# Substitutions in a nanobody against YncA

The target is the L-amino acid N-acyltransferase YncA from Streptacidiphilus.

Target sequence: MRQLTIREAVETDAAPLVRVRIDAWRTAYAGMIPPAYLDELDATAAPSRLAEYLRELPRGRHYLVAERDDRVVGFAIAGYERPSVESVRGERTGIGEVHALYVHPDAWFTGTGAALLDAATRRLAESGFHTLTLWVLERNEQARRFYERQGWQPDGATDELRFGGTVLTELRYARPVRQVTPLPRARSAAV

Starting nanobody, numbered sequentially rather than by an antibody scheme: QVQLVESGGGLVQAGGSLRLSCAASGFTFTPPLMGWYRQAPGKQRELVAAITSGGTADYADFVKGRFTISRGNAKNTVYLQMNSLSVEDTAVYYCATALYWDSPRISYDYWGQGTQVTVSS

Modelled complex:
């Protein structure tokens, strides 16, 4: 049995979390997001800045860590749905969002992504949200298949991300809270 | 505490220009991304322009070269120069920053309260 723990992040997680973010993004978005943009974002990824963020999270935000064999291997971030047409502050109180879900490439194919997503959705359900949302790049077929196997479906909303000359489409996926059930580990997120 | 304060909105004749400014305070470092969104009545909020701390700018297709985004990293200020305005540009314009980029989907963590731009024919 592999030891996997999902827990709230603490300040001392900052350094390993920065490593997970950098490695996961470089691998997951190869060929989609220009490397120069990832480099610019990574230049601000100092552990001390993440530690400061973890100490003073925005209201209603959850930062979850996946730990396997005492090593941080993934994270998820969840909270209020971030700005939409109807709400800047989440005034439509029935909608929560999974803001981020990343697993270090060394821990892919281990069920870590599914465990993180399950924990994030439980936190949102406990906070009183009735519908959960997330955004995924249209071109990221692996991530889309993973979310669909976890009971998420596209809801028709789209947005554009622009990175210099590159335009990427995001799709919003949604799921009702009443169907937050334990699901098998995410084989489709395994790369 | 992070605060974003927009200024420079107002009433302008079609064909005119406005310059929006946004001052972001409460950061201990340069935000990696700042941007402008707008929302017209009855419409969804939409991206206008975004700029990284390295100076790389992006624009929505409807901008068509009329707007220019820029930033001053020393004071965490972002600007939007809007030229050749038309009635379709009438909206509330919001400044936003990402404190930390949880995904390449630019998830702006902080938003200003907006500044009204009204373009009359």
């Amino acid at each position: 049995m592999r030891q996997l723990t999902i827990r709230e992040a603490v300040e001392t997680d900052a350094a390993p979390l920065v490593r997970v973010r950098i490695d996961a993004w470089r691998t997951a978005y190869a060929g989609m997001i220009p490397p120069a943009y990832l480099d610019e974002l990574d230049a601000t990824a100092a552990p001390s800045r993440l530690a400061e963020y973890l100490r003073e999270l925005p209201r209603g935000r959850h930062y979850l860590v996946a730990e396997r064999d005492d090593r941080v291997v993934g994270f998820a971030i969840a909270g209020y749905e971030r700005p939409s047409v109807e709400s800047v502050r989440g005034e439509r109180t029935g909608i929560g969002e999974v803001h981020a879900l990343y697993v270090h490439p060394d821990a892919w194919f281990t069920g870590t992504g599914a465990a993180l997503l399950d924990a994030a959705t439980r936190r949102l359900a406990e906070s009183g949200f009735h519908t959960l949302t997330l955004w995924v790049l249209e071109r990221n077929e692996q991530a889309r298949r993973f979310y669909e196997r976890q009971g998420w479906q596209p809801d028709g909303a789209t947005d554009e991300l622009r990175f210099g000359g590159t335009v990427l489409t995001e799709l919003r996926y949604a799921r009702p809270v009443r169907q937050v059930t334990p699901l098998p580990r995410a084989r489709s997120a395994a790369v | 505490q992070v605060q974003l304060v927009e200024s420079g909105g107002g009433l302008v004749q079609a064909g005119g220009s406005l310059r929006l400014s946004c001052a972001a305070s409460g950061f201990t470092f340069t935000p990696p991304l700042m941007g402008w969104y707008r929302q017209a009545p009855g419409k969804q909020r939409e991206l206008v322009a975004a700029i990284t701390s390295g100076g790389t700018a992006d624009y929505a297709d409807f901008v068509k070269g009329r707007f220019t985004i820029s930033r001053g990293n020393a004071k965490n200020t972002v600007y939007l120069q809007m030229n050749s305005l038309s009635v379709e540009d009438t909206a509330v314009y919001y400044c936003a920053t990402a404190l930390y980029w949880d995904s390449p989907r630019i998830s702006y963590d902080y938003w200003g309260q907006g500044t009204q731009v009204t373009v009359s024919s």

Every structure and binding outcome here is a computed prediction, not a measurement.

## Step 1: W101E and I106S

Both substitutions lie in the binder's CDR3, where W101 rests against target L41 and I106 has no stable partner. The predicted affinity conferred by the pair roughly equals that of the starting design, which remains the parent, the design that the next step builds on.

E101 still meets target L41, and the backbones of E101 and S106 hydrogen-bond to target R21 and R82, respectively. These gains may offset contacts lost with target T44 and E40.

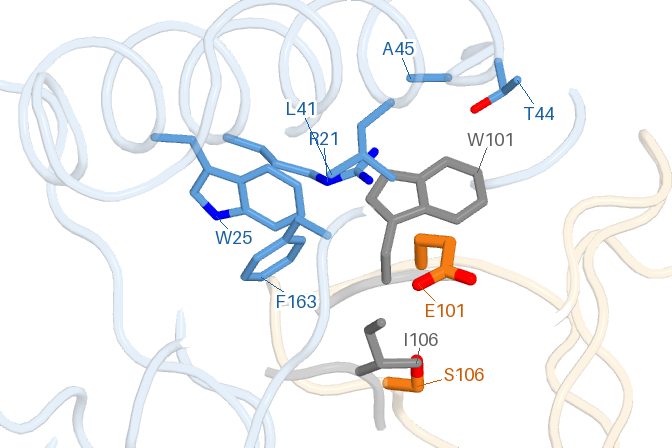
W101E and I106S, with old side chains in gray, new ones in orange, and target residues including R21, W25 and L41 in blue. Here and below, any dashes link polar atoms that lie close in one sampled model; some don't hold up in repeat predictions, and the text doesn't count them.

## Step 2: P104I and R105Y

In CDR3, P104 nestles against target W25, Y29 and I33, while R105 lies against target W135 and forms salt bridges with D159 and E170. With both replaced, predicted binding goes down, and the parent is kept.

The variant cannot be placed reliably on the target. Losing the salt bridges or proline's restraint on the loop could each be responsible.

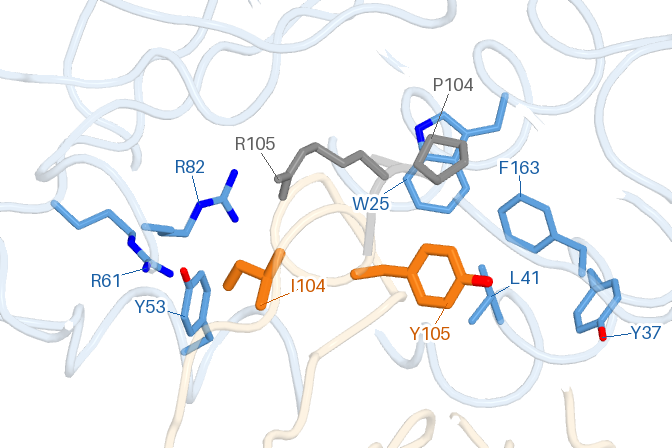
P104I and R105Y laid onto the parent's pose, with target residues including W25, Y37 and F163.

## Step 3: D58N and S107A

D58 in CDR2 contacts target R162 and hydrogen-bonds to the backbone of target F163 and G164. S107 in CDR3 hydrogen-bonds to target R82. With D58N and S107A, modelled binding comes out stronger, and this variant becomes the parent.

A107 packs against target R82 and H99, while N58 holds no lasting contact. Binder D61 no longer sits near the like charge of target E160. Reduced repulsion or better packing may explain the gain, but neither substitution is tested alone.

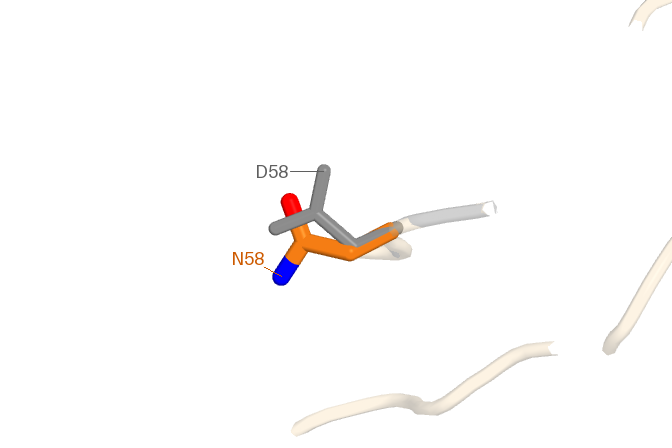
D58N, with the old binder laid onto the new pose and no target residue near enough to draw.

## Step 4: T28Y and D109Q

T28 in CDR1 hydrogen-bonds to target E52. D109 in CDR3 forms a salt bridge with target R61 and also contacts target Y53 and P58. When T28Y and D109Q enter the parent, predicted binding declines sharply, and both are dropped.

No dependable pose emerges. Glutamine cannot keep the salt bridge, and tyrosine may be too long to reproduce threonine's hydrogen bond.

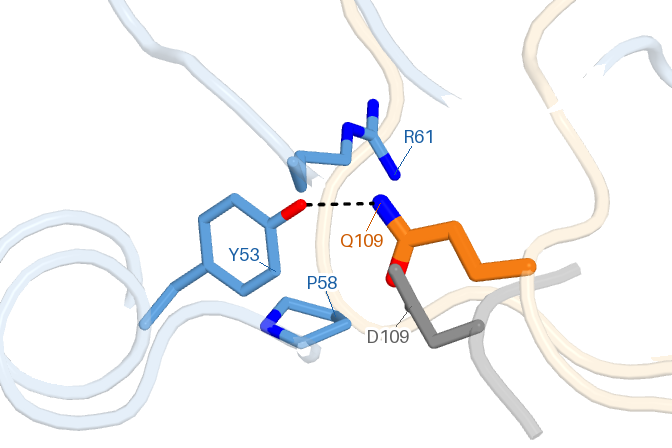
D109Q with target Y53, P58 and R61.

## Step 5: F29Y

The binder's F29, in CDR1, leans on target E52. The computed affinity conferred by F29Y about matches that of the parent, which is retained.

The new tyrosine contacts target R49 and E52, and CDR2 gains hydrogen bonds to target E40 and R162, while binder P104 loses target F163. The added hydroxyl finds no hydrogen-bond partner on the target, so the two rings probably do much the same job.

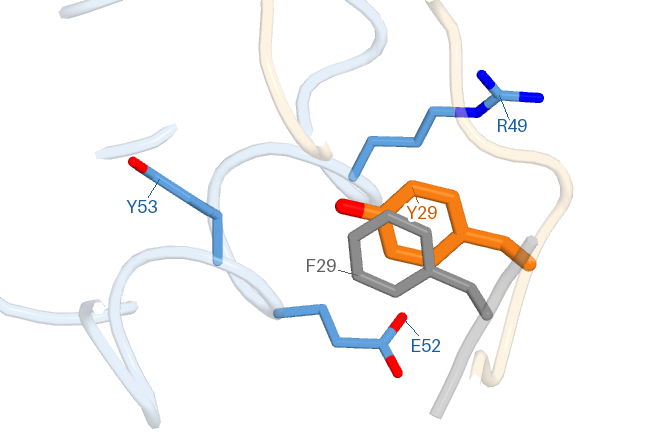
F29Y with target R49, E52 and Y53.

## Step 6: W101R and S103E

In CDR3, W101 touches target L41 and hydrogen-bonds through its backbone to target R21, while S103 hydrogen-bonds to target R82. What happens to predicted binding with W101R and S103E is that it goes down, so the parent stays.

R101 has no persistent contact. E103 reaches target A100 and hydrogen-bonds to target Y102, but binder P104 loses target Y29 and I33. The two new charges may pull the loop's tip off its hydrophobic seat.

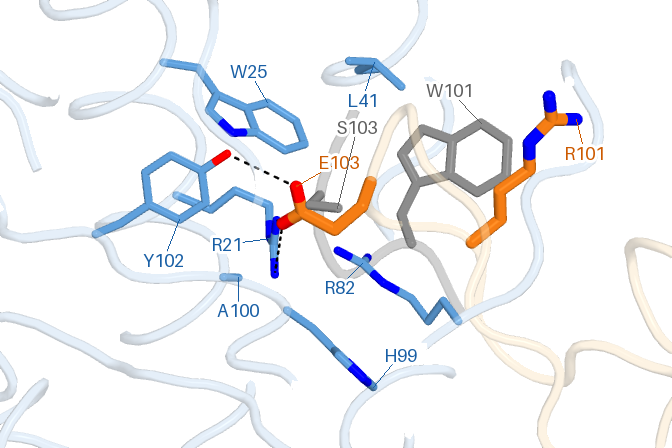
W101R and S103E with target residues including R21, L41, A100 and Y102.

## Step 7: T30S and Y108F

T30 in CDR1 has no regular target contact, and Y108 in CDR3 only grazes target R61. With T30S and Y108F, predicted binding comes out far stronger than for the parent, and both are carried forward.

The S30 backbone hydrogen-bonds to target R49, and F108 just brushes target R82. Binder T52 and T56 gain contacts with target E40, while CDR3 gains one contact and sheds others. Removing a methyl and a hydroxyl may let the loops settle differently, but the contacts do not explain so large a gain.

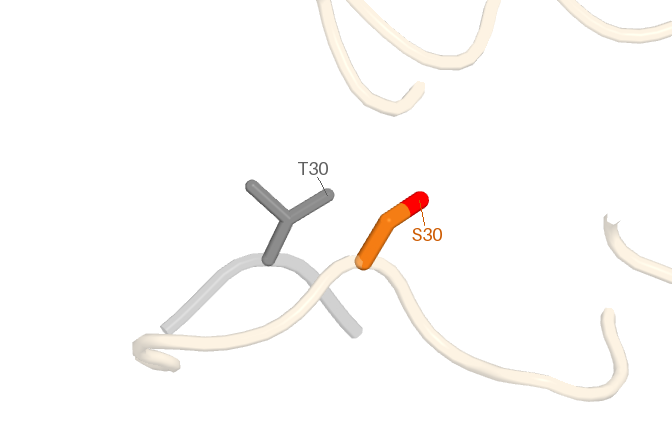
T30S, with no target residue within drawing range.

## Step 8: G54A and S103T

G54 in CDR2 skims target E40, and S103 in CDR3 lightly touches target W25, L41, H99 and Y102. When G54A and S103T are introduced, modelled binding holds steady, and the parent is unchanged.

Both new residues still make only glancing contacts, with T103 also approaching target R82 and A100. There seems to be room for the extra methyl groups, but little to gain from them.

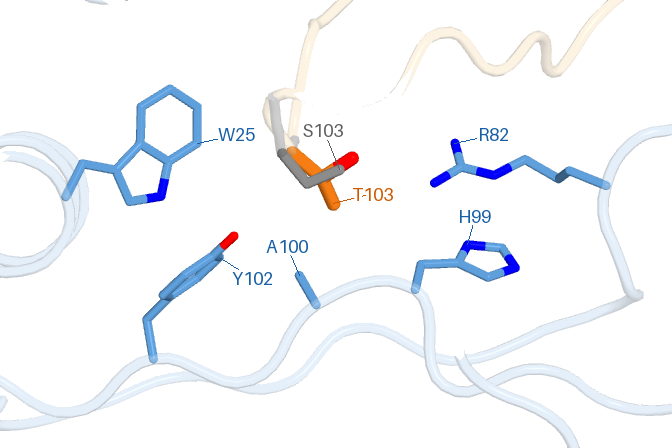
S103T with target W25, R82, H99, A100 and Y102.

## Step 9: S103Y and F108Y

Binder S103 sits loosely among target W25, L41, H99 and Y102, and binder F108 is at the edge of target R82. The expected affinity conferred by tyrosine at both positions trails the parent's by a wide margin, and neither is kept.

The pose is too uncertain to interpret. A ring at 103 may overfill a space that accepts serine or threonine, though F108Y also reverses part of step 7.

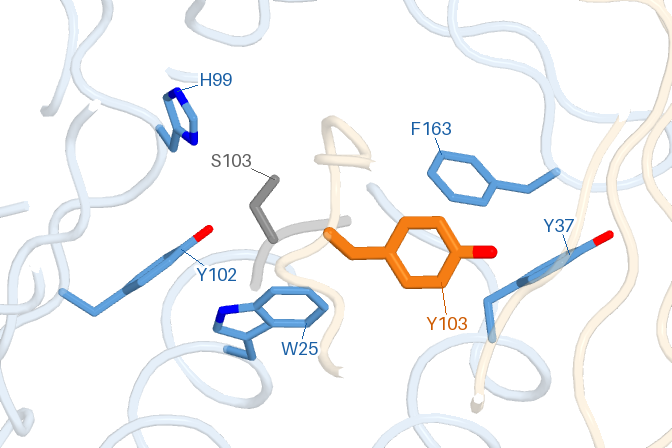
S103Y with target W25, Y37, H99, Y102 and F163.

## Step 10: F29W and T56H

F29 in CDR1 now lies along the target helix at S48, R49 and E52, and T56 in CDR2 hydrogen-bonds to target E40. With F29W and T56H, predicted binding goes down, and the parent stands.

W29 keeps target R49 and E52 but loses S48. H56 rests against target Y37 and E40 without the hydrogen bond. The larger side chains probably fit these helical surfaces less closely.

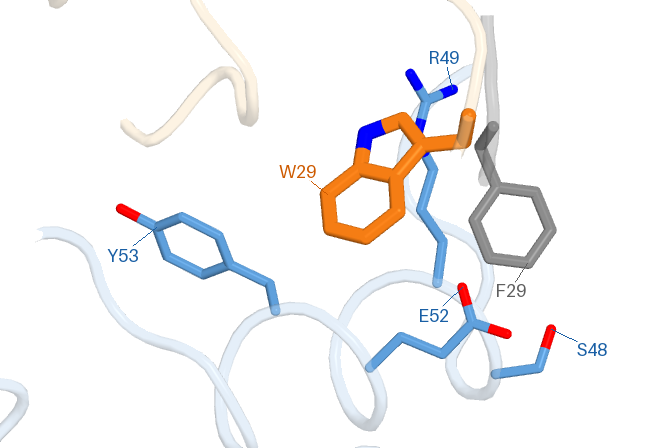
F29W with target S48, R49, E52 and Y53.

## Step 11: R105F and Y110F

In CDR3, R105 pairs with target D159 and E170 beside W135, and Y110 contacts target P58. With phenylalanine at both positions, computed binding comes out weaker, and the variant is set aside.

F105 finds hydrophobic partners in target Y29, I33, L137, L161 and F163, while F110 loses its hold on the target. The new packing apparently fails to repay the lost salt bridges, although Y110F may share the cost.

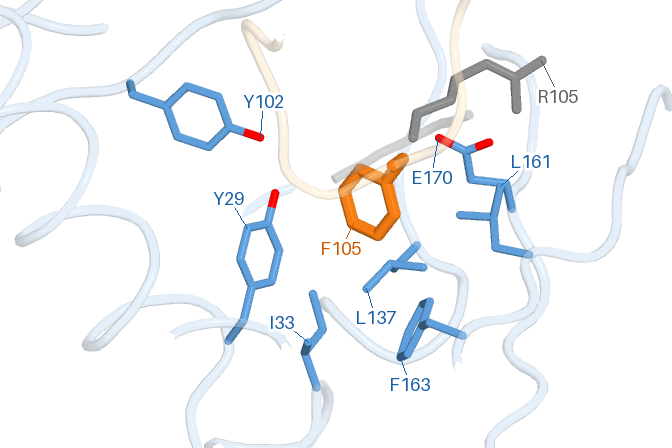
R105F with target residues including Y29, I33, L137, L161 and F163.

## Step 12: A98K

A98, at the base of CDR3, makes no consistent contact with the target. When A98K is introduced, predicted binding improves, and this variant becomes the parent.

The gain belongs to this single substitution, yet the local contacts do not explain it: K98 sits near target R82, a like charge. Framework R45 of the binder gains contact with target V85 while several CDR3 contacts lapse, so the benefit may come from a shift in how the nanobody sits.

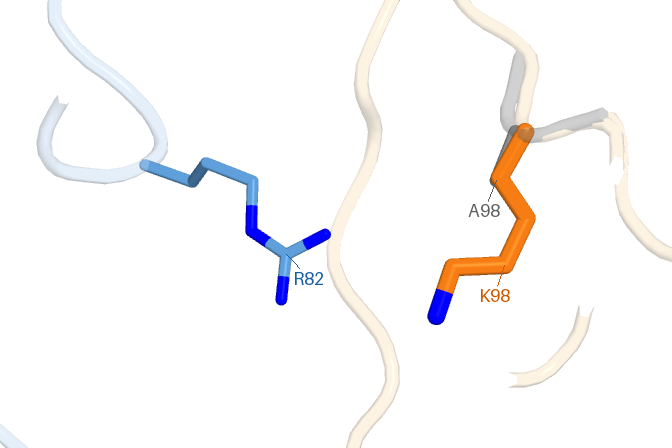
A98K with target R82.

## Step 13: F108E and D109R

Binder F108 brushes target R82, while binder D109 touches target P58 and now forms salt bridges with both R61 and R82. The predicted affinity conferred by F108E and D109R falls far below that of the parent, which is kept.

The model settles on no clear pose. Arginine at 109 would face two target arginines, a likely source of repulsion, and an acid at 108 does not rescue it.

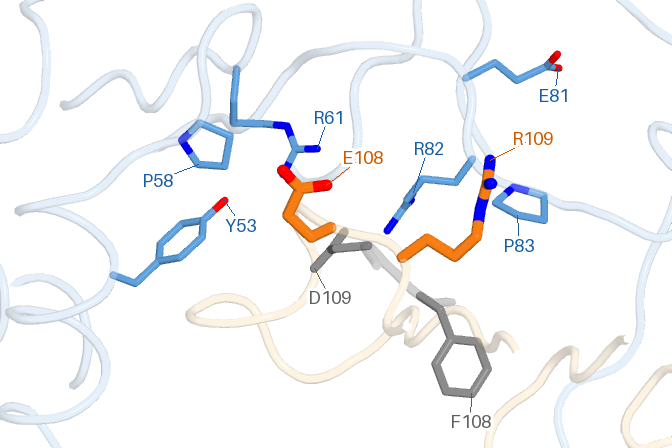
F108E and D109R with target residues including P58, R61 and R82.

## Step 14: A107H

A107 in CDR3 sits against target R82. What happens to modelled binding with A107H is that it goes down, so alanine stays.

H107 keeps that contact and adds a hydrogen bond to target R82, but binder S103 loses target Y102. The ring may displace the neighboring part of the loop. Serine at 107 also hydrogen-bonds to this arginine, so such a bond seems to offer no advantage in itself.

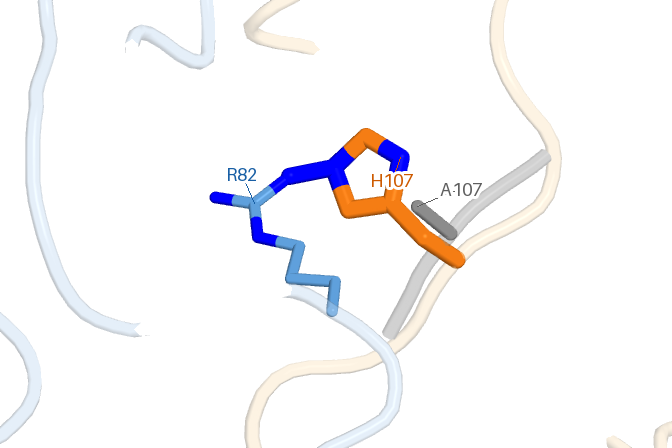
A107H with target R82.

## Step 15: F108Q and D109Y

In the parent's CDR3, F108 makes slight contact with target R82, and D109 bridges target R61 and R82. With F108Q and D109Y, predicted binding comes out far weaker, and neither is retained.

There is no trustworthy pose to inspect. All three variants that remove D109 fare very poorly, which points to its charge, although each carries a second substitution.

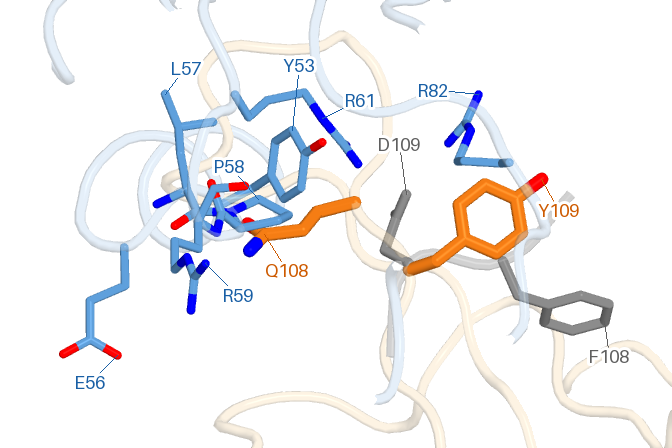
F108Q and D109Y laid onto the parent's pose, with target residues including P58, R61 and R82.

## Step 16: N58D and W101F

N58 in CDR2 now hydrogen-bonds to the backbone of target R162, and W101 in CDR3 contacts target L41 and R21. When N58D and W101F are introduced, computed binding declines steeply, and the parent remains.

F101 preserves both contacts. D58 touches target R162 without the hydrogen bond, and binder T52 loses its packing against target E40. Together with step 3, this suggests that a neutral residue suits position 58, but the smaller ring at 101 may contribute, and the contacts hardly account for the size of the drop.

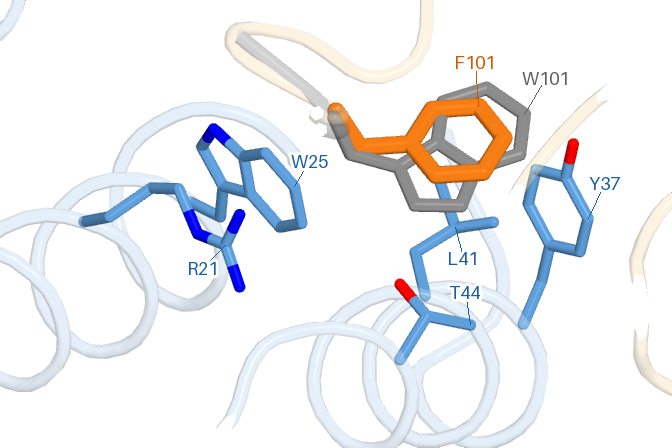
W101F with target R21, W25, Y37, L41 and T44.

## Step 17: K98R and R105L

In CDR3, K98 lies near target R82, and R105 engages target W135, D159 and E170. The expected affinity conferred by K98R and R105L trails far behind the parent's, and both are discarded.

The variant's placement is unresolved. K98R preserves charge, whereas leucine cannot form salt bridges, so R105L is the likelier cause, in line with steps 2 and 11.

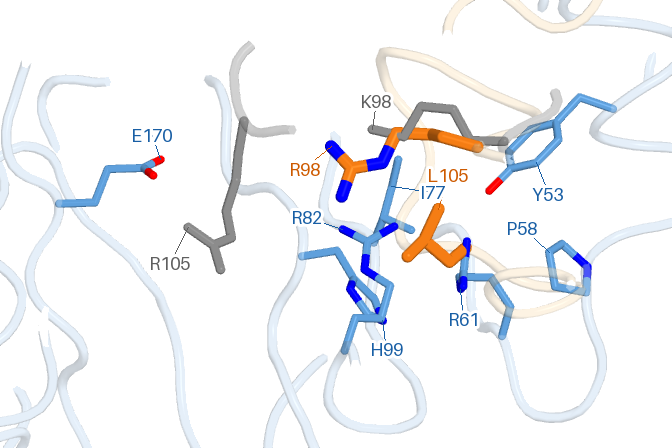
K98R and R105L laid onto the parent's pose, with target residues including R61, R82 and E170.

## The final design

The best design is the parent from step 12, carrying T30S, D58N, A98K, S107A and Y108F. It is predicted to bind far better than the starting design, and its interface is modelled with confidence.

Final sequence: QVQLVESGGGLVQAGGSLRLSCAASGFTFSPPLMGWYRQAPGKQRELVAAITSGGTANYADFVKGRFTISRGNAKNTVYLQMNSLSVEDTAVYYCATKLYWDSPRIAFDYWGQGTQVTVSS

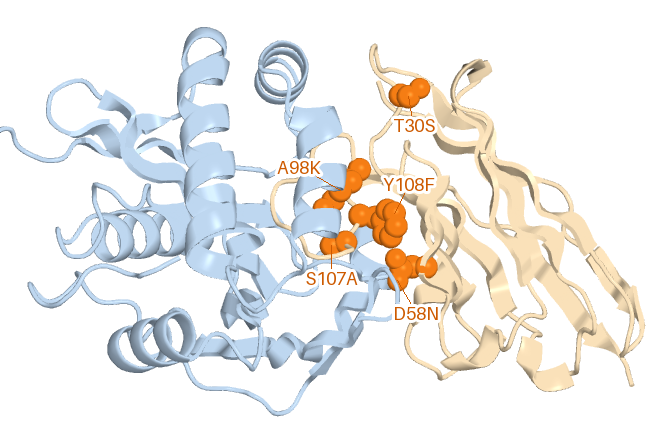
The whole final complex, with the target in pale blue, the binder in pale orange, and side chains that differ from the start as orange spheres.

## What the predictions favor against this target

The predictions favor a CDR3 that matches two oppositely charged patches. Arginine at binder position 105 pairs with target D159 and E170. Aspartate at 109 pairs with target R61 and R82, and binder D102 also engages that R82. Hydrophobic packing supports these charges: binder P104 meets target W25, Y29 and I33, binder Y100 meets target L50 and Y53, and binder W101 meets target L41, although glutamate at 101 is tolerated alongside I106S.

Elsewhere in CDR3, the favored residues are serine or threonine at 103, alanine at 107 and lysine at 98. Phenylalanine at 108 is favored together with serine at 30, with their separate contributions unknown.

In CDR1, threonine at 28 and phenylalanine or tyrosine at 29 suit the target helix around R49 and E52. In CDR2, threonines at 52 and 56 hydrogen-bond to target E40, and asparagine at 58 to the backbone of target R162. The binder's framework residues Y37, R45, Y94 and W111 cover the target stretch from P83 to R89.

The predictions disfavor removing the charges at binder positions 105 and 109, adding bulk at 103 or 107, combining tryptophan at 29 with histidine at 56, and restoring the acid at 58. Apart from the result at 107, these cautions rest on paired substitutions.